# A nanobody against a cupin from Acidobacteriota

The target cupin: MKHIKLIKDPIHDRNADDAKDKTVEQLYDGTFRRLVEVRLRNNAVLARHHADVPITVYCISGKGVFAAGSELDEFQELRPGTLLTLEAGIEHEVVADPEVHILVTKFKAN

The starting nanobody, numbered sequentially along its chain: QVKLEESGGGSVQTGGSLRLTCAASGRTISDYLVGWFRQAPGKEREFVSGITPSGGAIGYADSVKGRFTISRDNAKNTVDLQMNSLKPEDTAIYYCAARLFGRDRQDNKPKWYWGQGTQVTVSS

Computed backbone of the complex, before any changes:
Amino acid sequence: MKHIKLIKDPIHDRNADDAKDKTVEQLYDGTFRRLVEVRLRNNAVLARHHADVPITVYCISGKGVFAAGSELDEFQELRPGTLLTLEAGIEHEVVADPEVHILVTKFKAN
Amino acid sequence: QVKLEESGGGSVQTGGSLRLTCAASGRTISDYLVGWFRQAPGKEREFVSGITPSGGAIGYADSVKGRFTISRDNAKNTVDLQMNSLKPEDTAIYYCAARLFGRDRQDNKPKWYWGQGTQVTVSS
């Protein structure tokens, strides 16, 4: 029985889709969590939304801004190594400055 | 320390346009997040839009989306808010604010530097 699922190395795959300003790729979807990779270029925006579940966001590379709250007035810089958490239902938006690469983990309820 | 001064406010009729300018002095704002906020009489201050150091626009409020455009000119050390198709509900004092991102703390909002505000009045 194999317990480890290897997922691609996002840092080494940073050029996989240079032609698009926004790429959203599901890396894994399991019973309790989902992993999503987001790449934004040319000041692109991951438009305002919320998740039904709590999330973490980890910045792999680049630079951007994570904006949150019902009025989008709480701002956190994204730079390599930035790790943040956000409760379910909180509106948020990601803006590249000018490009950013993040890993989002969504935590499913049982 | 950065100092901010808003200009371009005034009175216009519904459907008119105004361009607000936030001029910075004391330091270049090229590394700052800059935002426009507004406060109408008897209401809480609300975020209108922001702009990243490299020019990415942040979060136009739903009430202004499609009518307002934020831009920056780092050579002039300014940030502008172009306001088109103005409505009486846009009447407010408009504030420019800037913040520099620093090394992370787990909590707390970073320090904002605020301008004095400029009045925008839209008559019907």

All the structures and binding effects here came from computation, and none was measured.

## Around CDR2

Trial 1 made two changes in CDR2, G56D and I58F, and according to the prediction the binder became far worse at holding the target. G56 had grazed the target's N43, V95 and A96, while I58 had rested on its V65 and V95. The variant had no reliable pose, and the loss could not be assigned to either change alone.

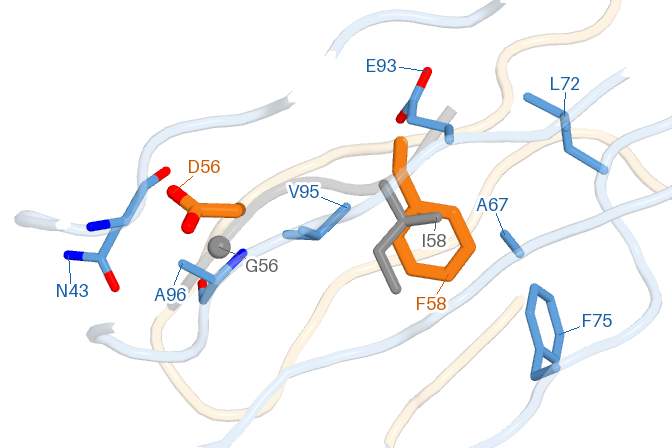
Close-up of G56D and I58F near the target's N43, F75 and V95, with old side chains gray, new ones orange and target residues blue. The close-ups each come from a single predicted structure, whose polar contacts are dashed; the text counts only contacts that most of the models share.

Trial 2, G55V, was classed as strongly reducing predicted affinity. G55 had lightly touched the target's N43 and D97, and with valine no convincing complex emerged. Glycine allows backbone angles that branched valine resists, so the loop may have lost its shape.

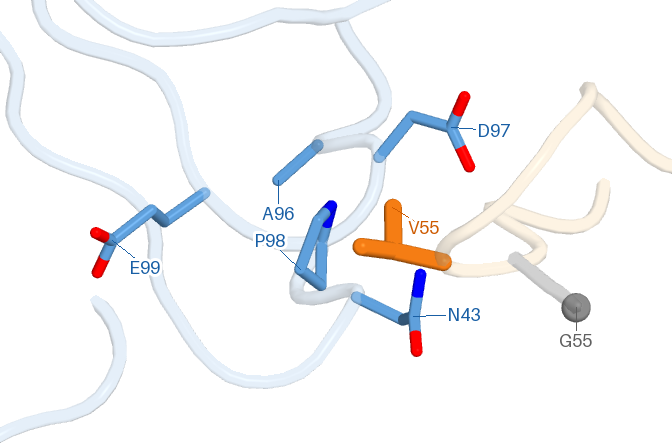
G55V laid onto the earlier design's pose, near the target's N43, D97 and P98.

Trial 3 paired L33I in CDR1 with I58Q and, benchmarked against the parent sequence, ranked far lower for predicted binding. L33 had packed against the target's F75, and I58 against its V65 and V95. No dependable pose remained. A polar glutamine probably suited those valines poorly, though the reshaped side chain at 33 may also have mattered.

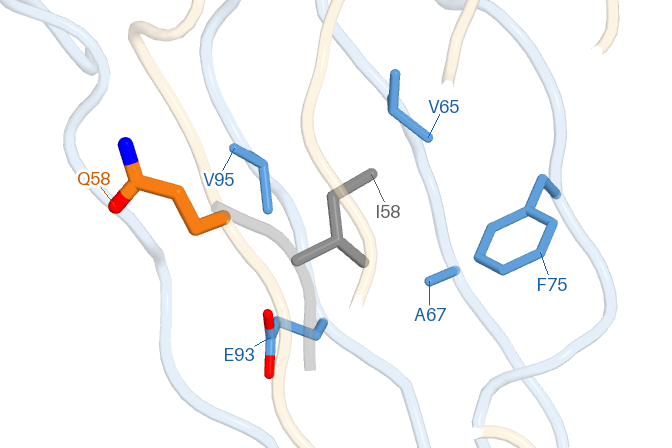
I58Q laid onto the earlier design's pose, near the target's V65, F75 and V95.

Trial 4 tested I58F alone, and the binder was predicted to hold the target better. The ring kept isoleucine's contacts with the target's V65 and V95 and also reached A67 and F75. Covering more of this hydrophobic patch apparently outweighed the loss of hydrogen bonds from the binder's S54 to the target's N43 and from the binder's R99 to the target's F75 backbone. This became the parent sequence, and it pointed to G56D as the likely trouble in trial 1.

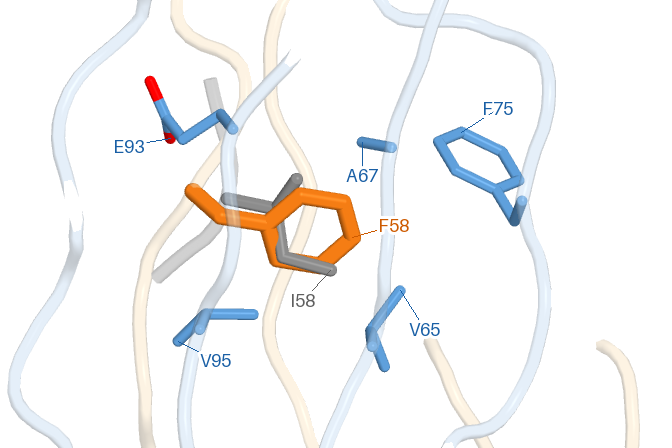
I58F with the target's V65, A67, F75 and V95.

Trial 5, G56L, fell in the strongly affinity-reducing class of predictions. Glycine had only brushed the target's N43 and V95, yet the leucine variant could not be placed with confidence. Such light contact evidently did not mean there was room for a side chain.

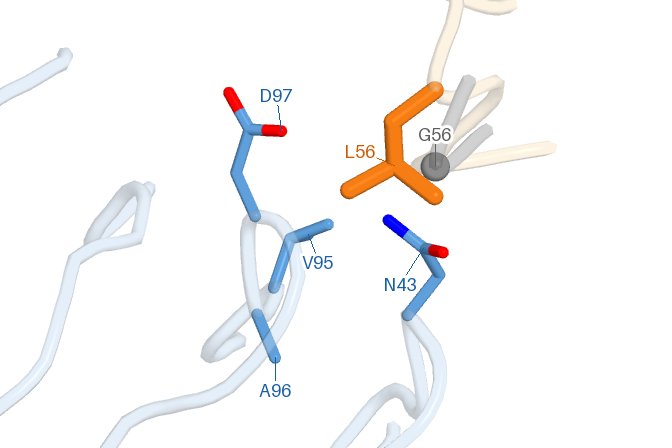
G56L near the target's N43, V95 and A96.

Trial 6 combined G56S with D107G in CDR3 and ranked below the parent sequence for predicted binding. Serine made new hydrogen bonds to the target's N43 and the backbone of its A96, while position 107 had no lasting target contact either way. The added bonds did not explain the decline; perhaps even a small side chain at 56 strained the loop.

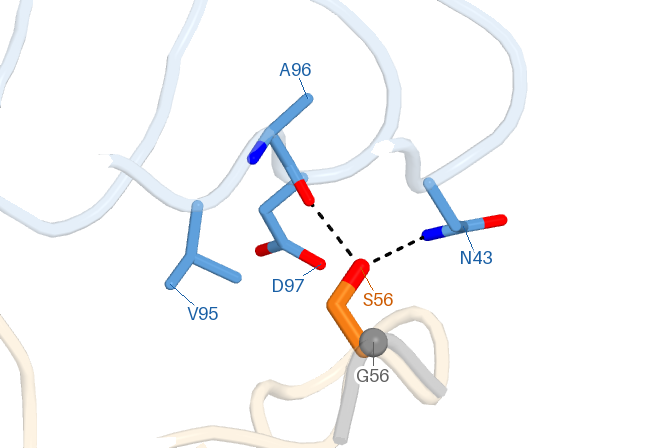
G56S with the target's N43, V95 and A96.

## Along CDR3

Trial 7 brought in F101W and R103K, which by the prediction left the binder about as good at holding the target as before. Tryptophan kept phenylalanine's contacts with the target's V65 and E77 and added F75 and Q76. K103 lay against the target's R79, where arginine had made no steady contact, and the binder's T52 lost its packing on the target's V95. The extra contacts brought no net benefit, and the parent sequence was kept.

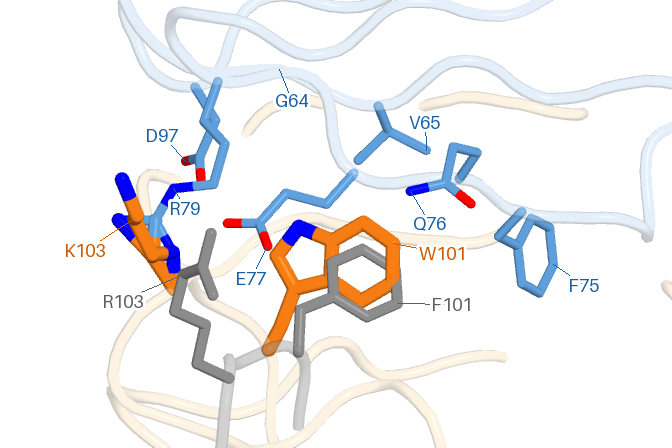
F101W and R103K with the target's V65, F75, E77 and R79.

Trial 8, Q106P with D107G, was classed as enhancing predicted affinity. Neither position touched the target steadily, before or after. Elsewhere, the binder's S54 regained its hydrogen bond to the target's N43 and F101 picked up the target's K63 and D97, although T52 lost the target's V95. Proline and glycine often favor turns, so the pair may have helped indirectly by reshaping CDR3. Both were carried forward.

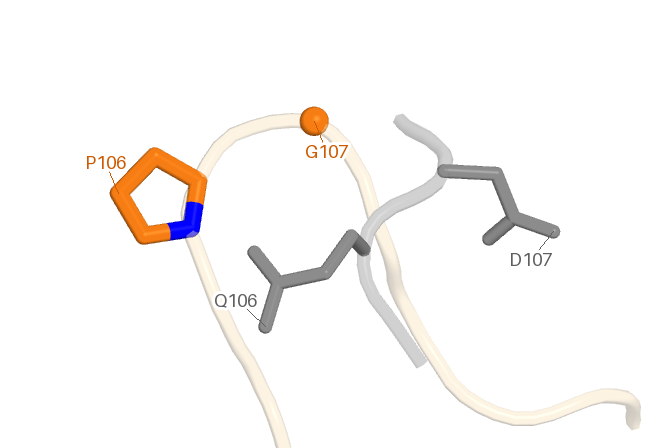
Q106P and D107G, with the old binder laid onto the new pose and no target residue close enough to be drawn.

## Position 54 and the target's D97 loop

Trial 9, S54F, ranked far below the parent sequence for predicted binding. The serine side chain had hydrogen-bonded to the target's N43 and D97, its backbone had also bonded to D97, and it had nestled against D97 and P98. Phenylalanine gave no trustworthy pose, plausibly because a bulky ring could not fill the role of a small hydroxyl.

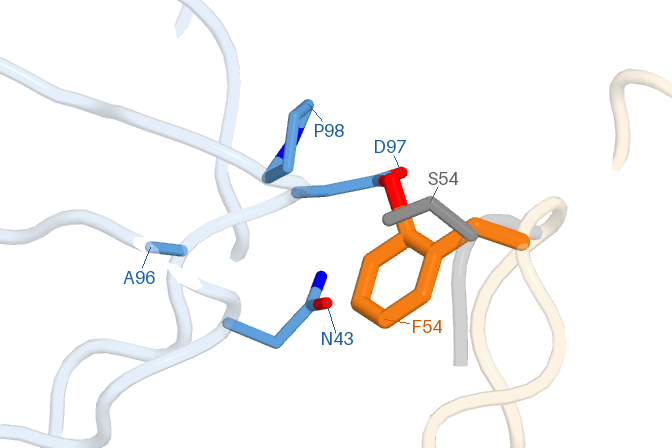
S54F near the target's N43, D97 and P98.

Trial 10 joined S54Y to the reversal F58I, and the prediction made the binder far worse at holding the target. Tyrosine still packed against the target's D97 and P98 and bonded to N43 and D97 through its backbone, but the side-chain hydrogen bonds were gone. Isoleucine at 58 no longer reached the target's A67. Both losses probably contributed.

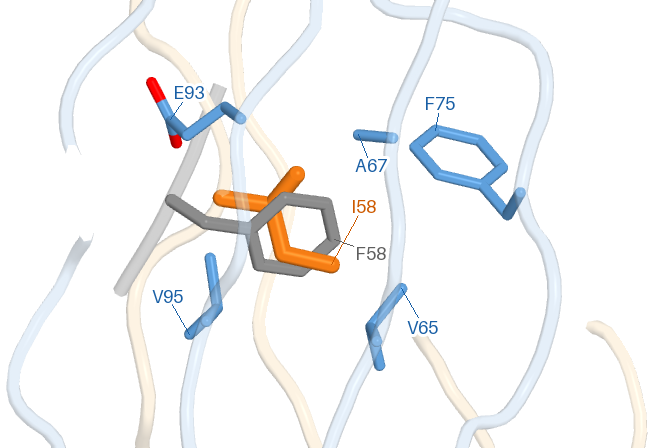
F58I with the target's V65, A67, F75 and V95.

Trial 11, S54W with D104T in CDR3, was classed as sharply lowering predicted affinity. D104 had lain against the target's E77, despite their shared charge, and had made a backbone hydrogen bond to its R79. No credible complex was found. Another ring in place of S54 was the likelier cause, though the threonine was not tested alone.

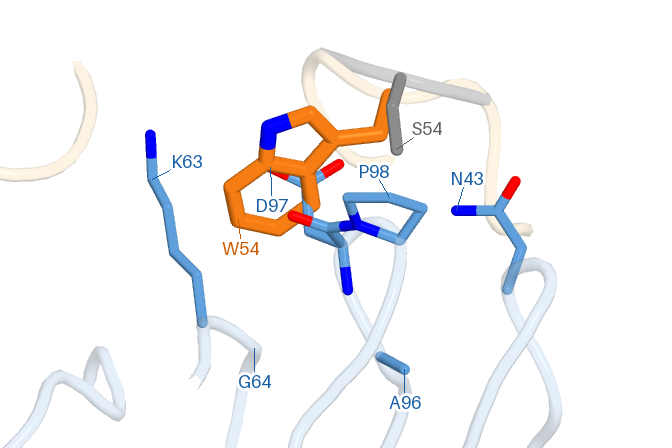
S54W laid onto the earlier design's pose, near the target's N43, D97 and P98.

## The flanks of the CDR3 and CDR2 contacts

Trial 12 made G102L and W112L in CDR3 and ranked above the parent sequence for predicted binding. G102 had made backbone hydrogen bonds to the target's E77 and R79, whereas leucine only skimmed E77. Position 112 moved from the target's F75 to its helical L72 and D73. The binder's L33 and framework F37 now also met the target's L72, in place of the binder's F47, and framework R45 formed a salt bridge with the target's E71. Better seating of this helix may explain the gain, though neither leucine could take sole credit. Both entered the parent sequence.

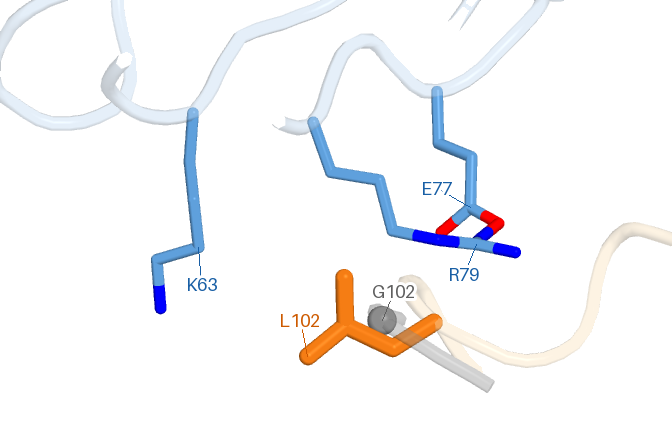
G102L with the target's K63, E77 and R79.

Trial 13 placed G55Q and G56Q in CDR2, and the binder was predicted to hold the target far less well. The glycines had sat lightly against the target's N43 and V95 to D97, and with glutamines the pose became uncertain. As with earlier changes here, the loop seemed to need glycine's small size or backbone freedom.

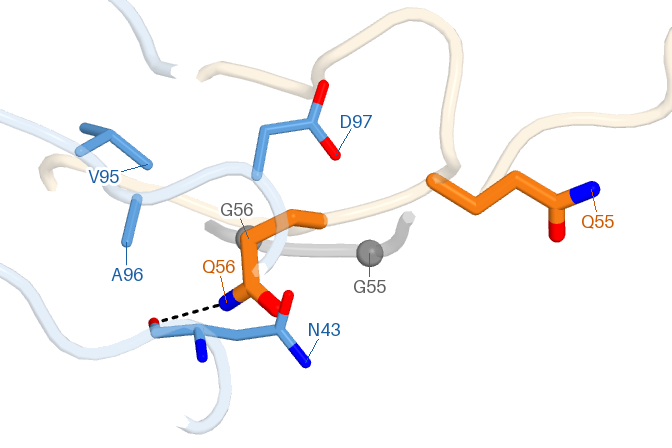
G55Q and G56Q near the target's N43, V95, A96 and D97.

Trial 14, the reversal L102G with P110A in CDR3, was classed as greatly reducing predicted affinity. Glycine recovered its backbone bonds to the target's E77 and R79, but alanine lost proline's contact with the target's D73. The binder's L33 and F37 also left the target's L72, and the R45 salt bridge broke. The recovered bonds seemed a poor trade for the grip on the helix.

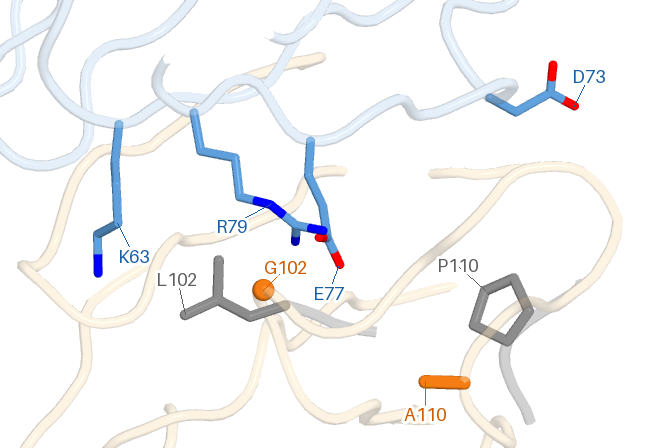
L102G and P110A with the target's D73, E77 and R79.

Trial 15 tested P110V alone, and it ranked far below the parent sequence for predicted binding. Valine did not keep the contact with the target's D73, and a new backbone bond from the binder's L102 to the target's E77 did not compensate. Proline probably mattered both for its packing and for stiffening the loop.

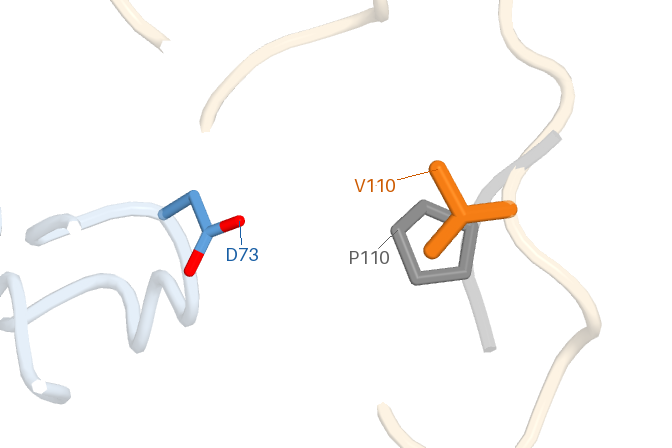
P110V beside the target's D73.

Trial 16 combined F58V and D104L, which according to the prediction left the binder far worse at holding the target. F58 had covered the target's A67, F75 and V95, and D104 had hydrogen-bonded to the backbone of its E77. The variant had no well-defined pose. Valine was presumably too short to span the patch, and leucine's side chain could not hydrogen-bond, but the two effects were not separated.

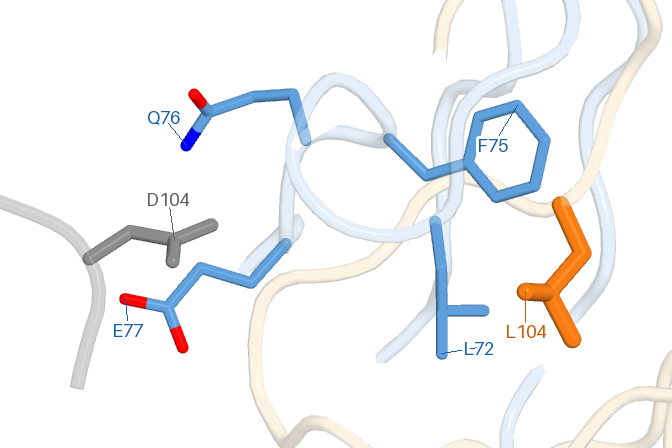
D104L laid onto the earlier design's pose, near the target's F75, Q76 and E77.

Trial 17, A97W with A98L at the base of the binder's CDR3, was classed as heavily reducing predicted affinity. Both alanines had just touched the target's L72. Tryptophan packed against the target's F75 instead, and leucine found no steady partner. The binder's L33 and F37 lost the target's L72 and the R45 salt bridge disappeared, suggesting that the added bulk unseated the helix.

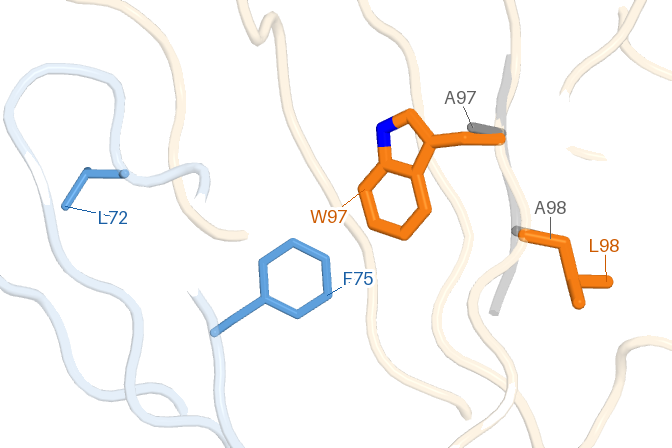
A97W and A98L with the target's L72 and F75.

Trial 18 made A98S and F101K in CDR3 and ranked far lower than the parent sequence for predicted binding. Serine lost alanine's faint contact with the target's L72. Lysine kept none of the ring's packing on the target's V65, E77 and D97, even though the latter two offered opposite charges. The same L33, F37 and R45 contacts vanished again. Losing the ring was a plausible cause, though serine may have shared in it.

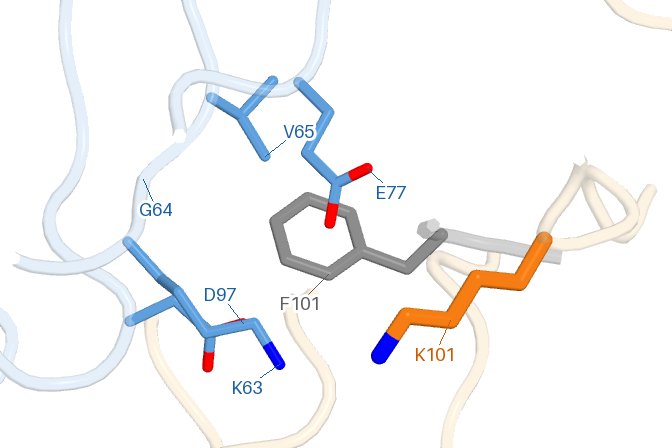
F101K near the target's V65, E77 and D97.

## The interface as a whole

The best design came from trial 12 and carried I58F, G102L, Q106P, D107G and W112L. It had a confidently modelled interface and ranked far above the starting nanobody for predicted binding.

Its sequence: QVKLEESGGGSVQTGGSLRLTCAASGRTISDYLVGWFRQAPGKEREFVSGITPSGGAFGYADSVKGRFTISRDNAKNTVDLQMNSLKPEDTAIYYCAARLFLRDRPGNKPKLYWGQGTQVTVSS

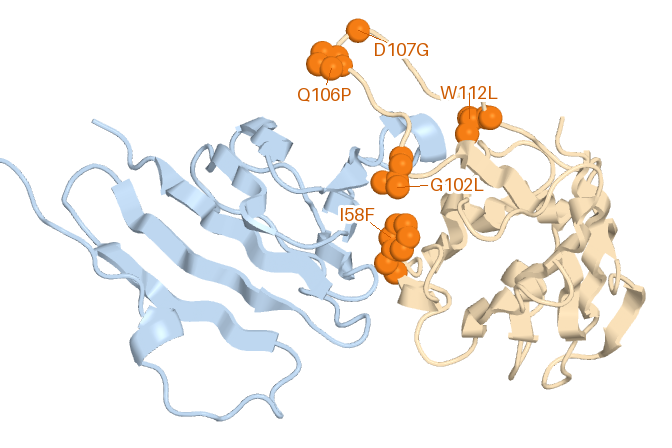
The whole final complex, with the target pale blue, the binder pale orange and side chains that differ from the start as orange spheres.

The predictions favored hydrophobic cover over the target's V65, A67, F75 and V95, supplied by phenylalanine at binder position 58 and an aromatic ring at 101. They also favored enclosing the target's L72 and D73 with the binder's L33, F37, P110 and L112, with small alanines at binder positions 97 and 98 leaving room. The pairs L102 with L112 and P106 with G107 helped, probably in part through loop shape.

At the polar edges, the predictions favored a small hydrogen-bonding serine at 54, which joined the binder's T52 in holding the target's D97, followed by glycines at 55 and 56. The binder's R45 and D62 formed salt bridges with the target's E71 and R48, respectively, though neither position was varied.

The things to avoid, on these predictions, were rings at 54, any side chain at 55 or 56, smaller or polar residues at 58, and replacing P110. Bulk at binder positions 97 and 98 and lysine at 101 also looked unfavorable, although they were tested only in paired changes.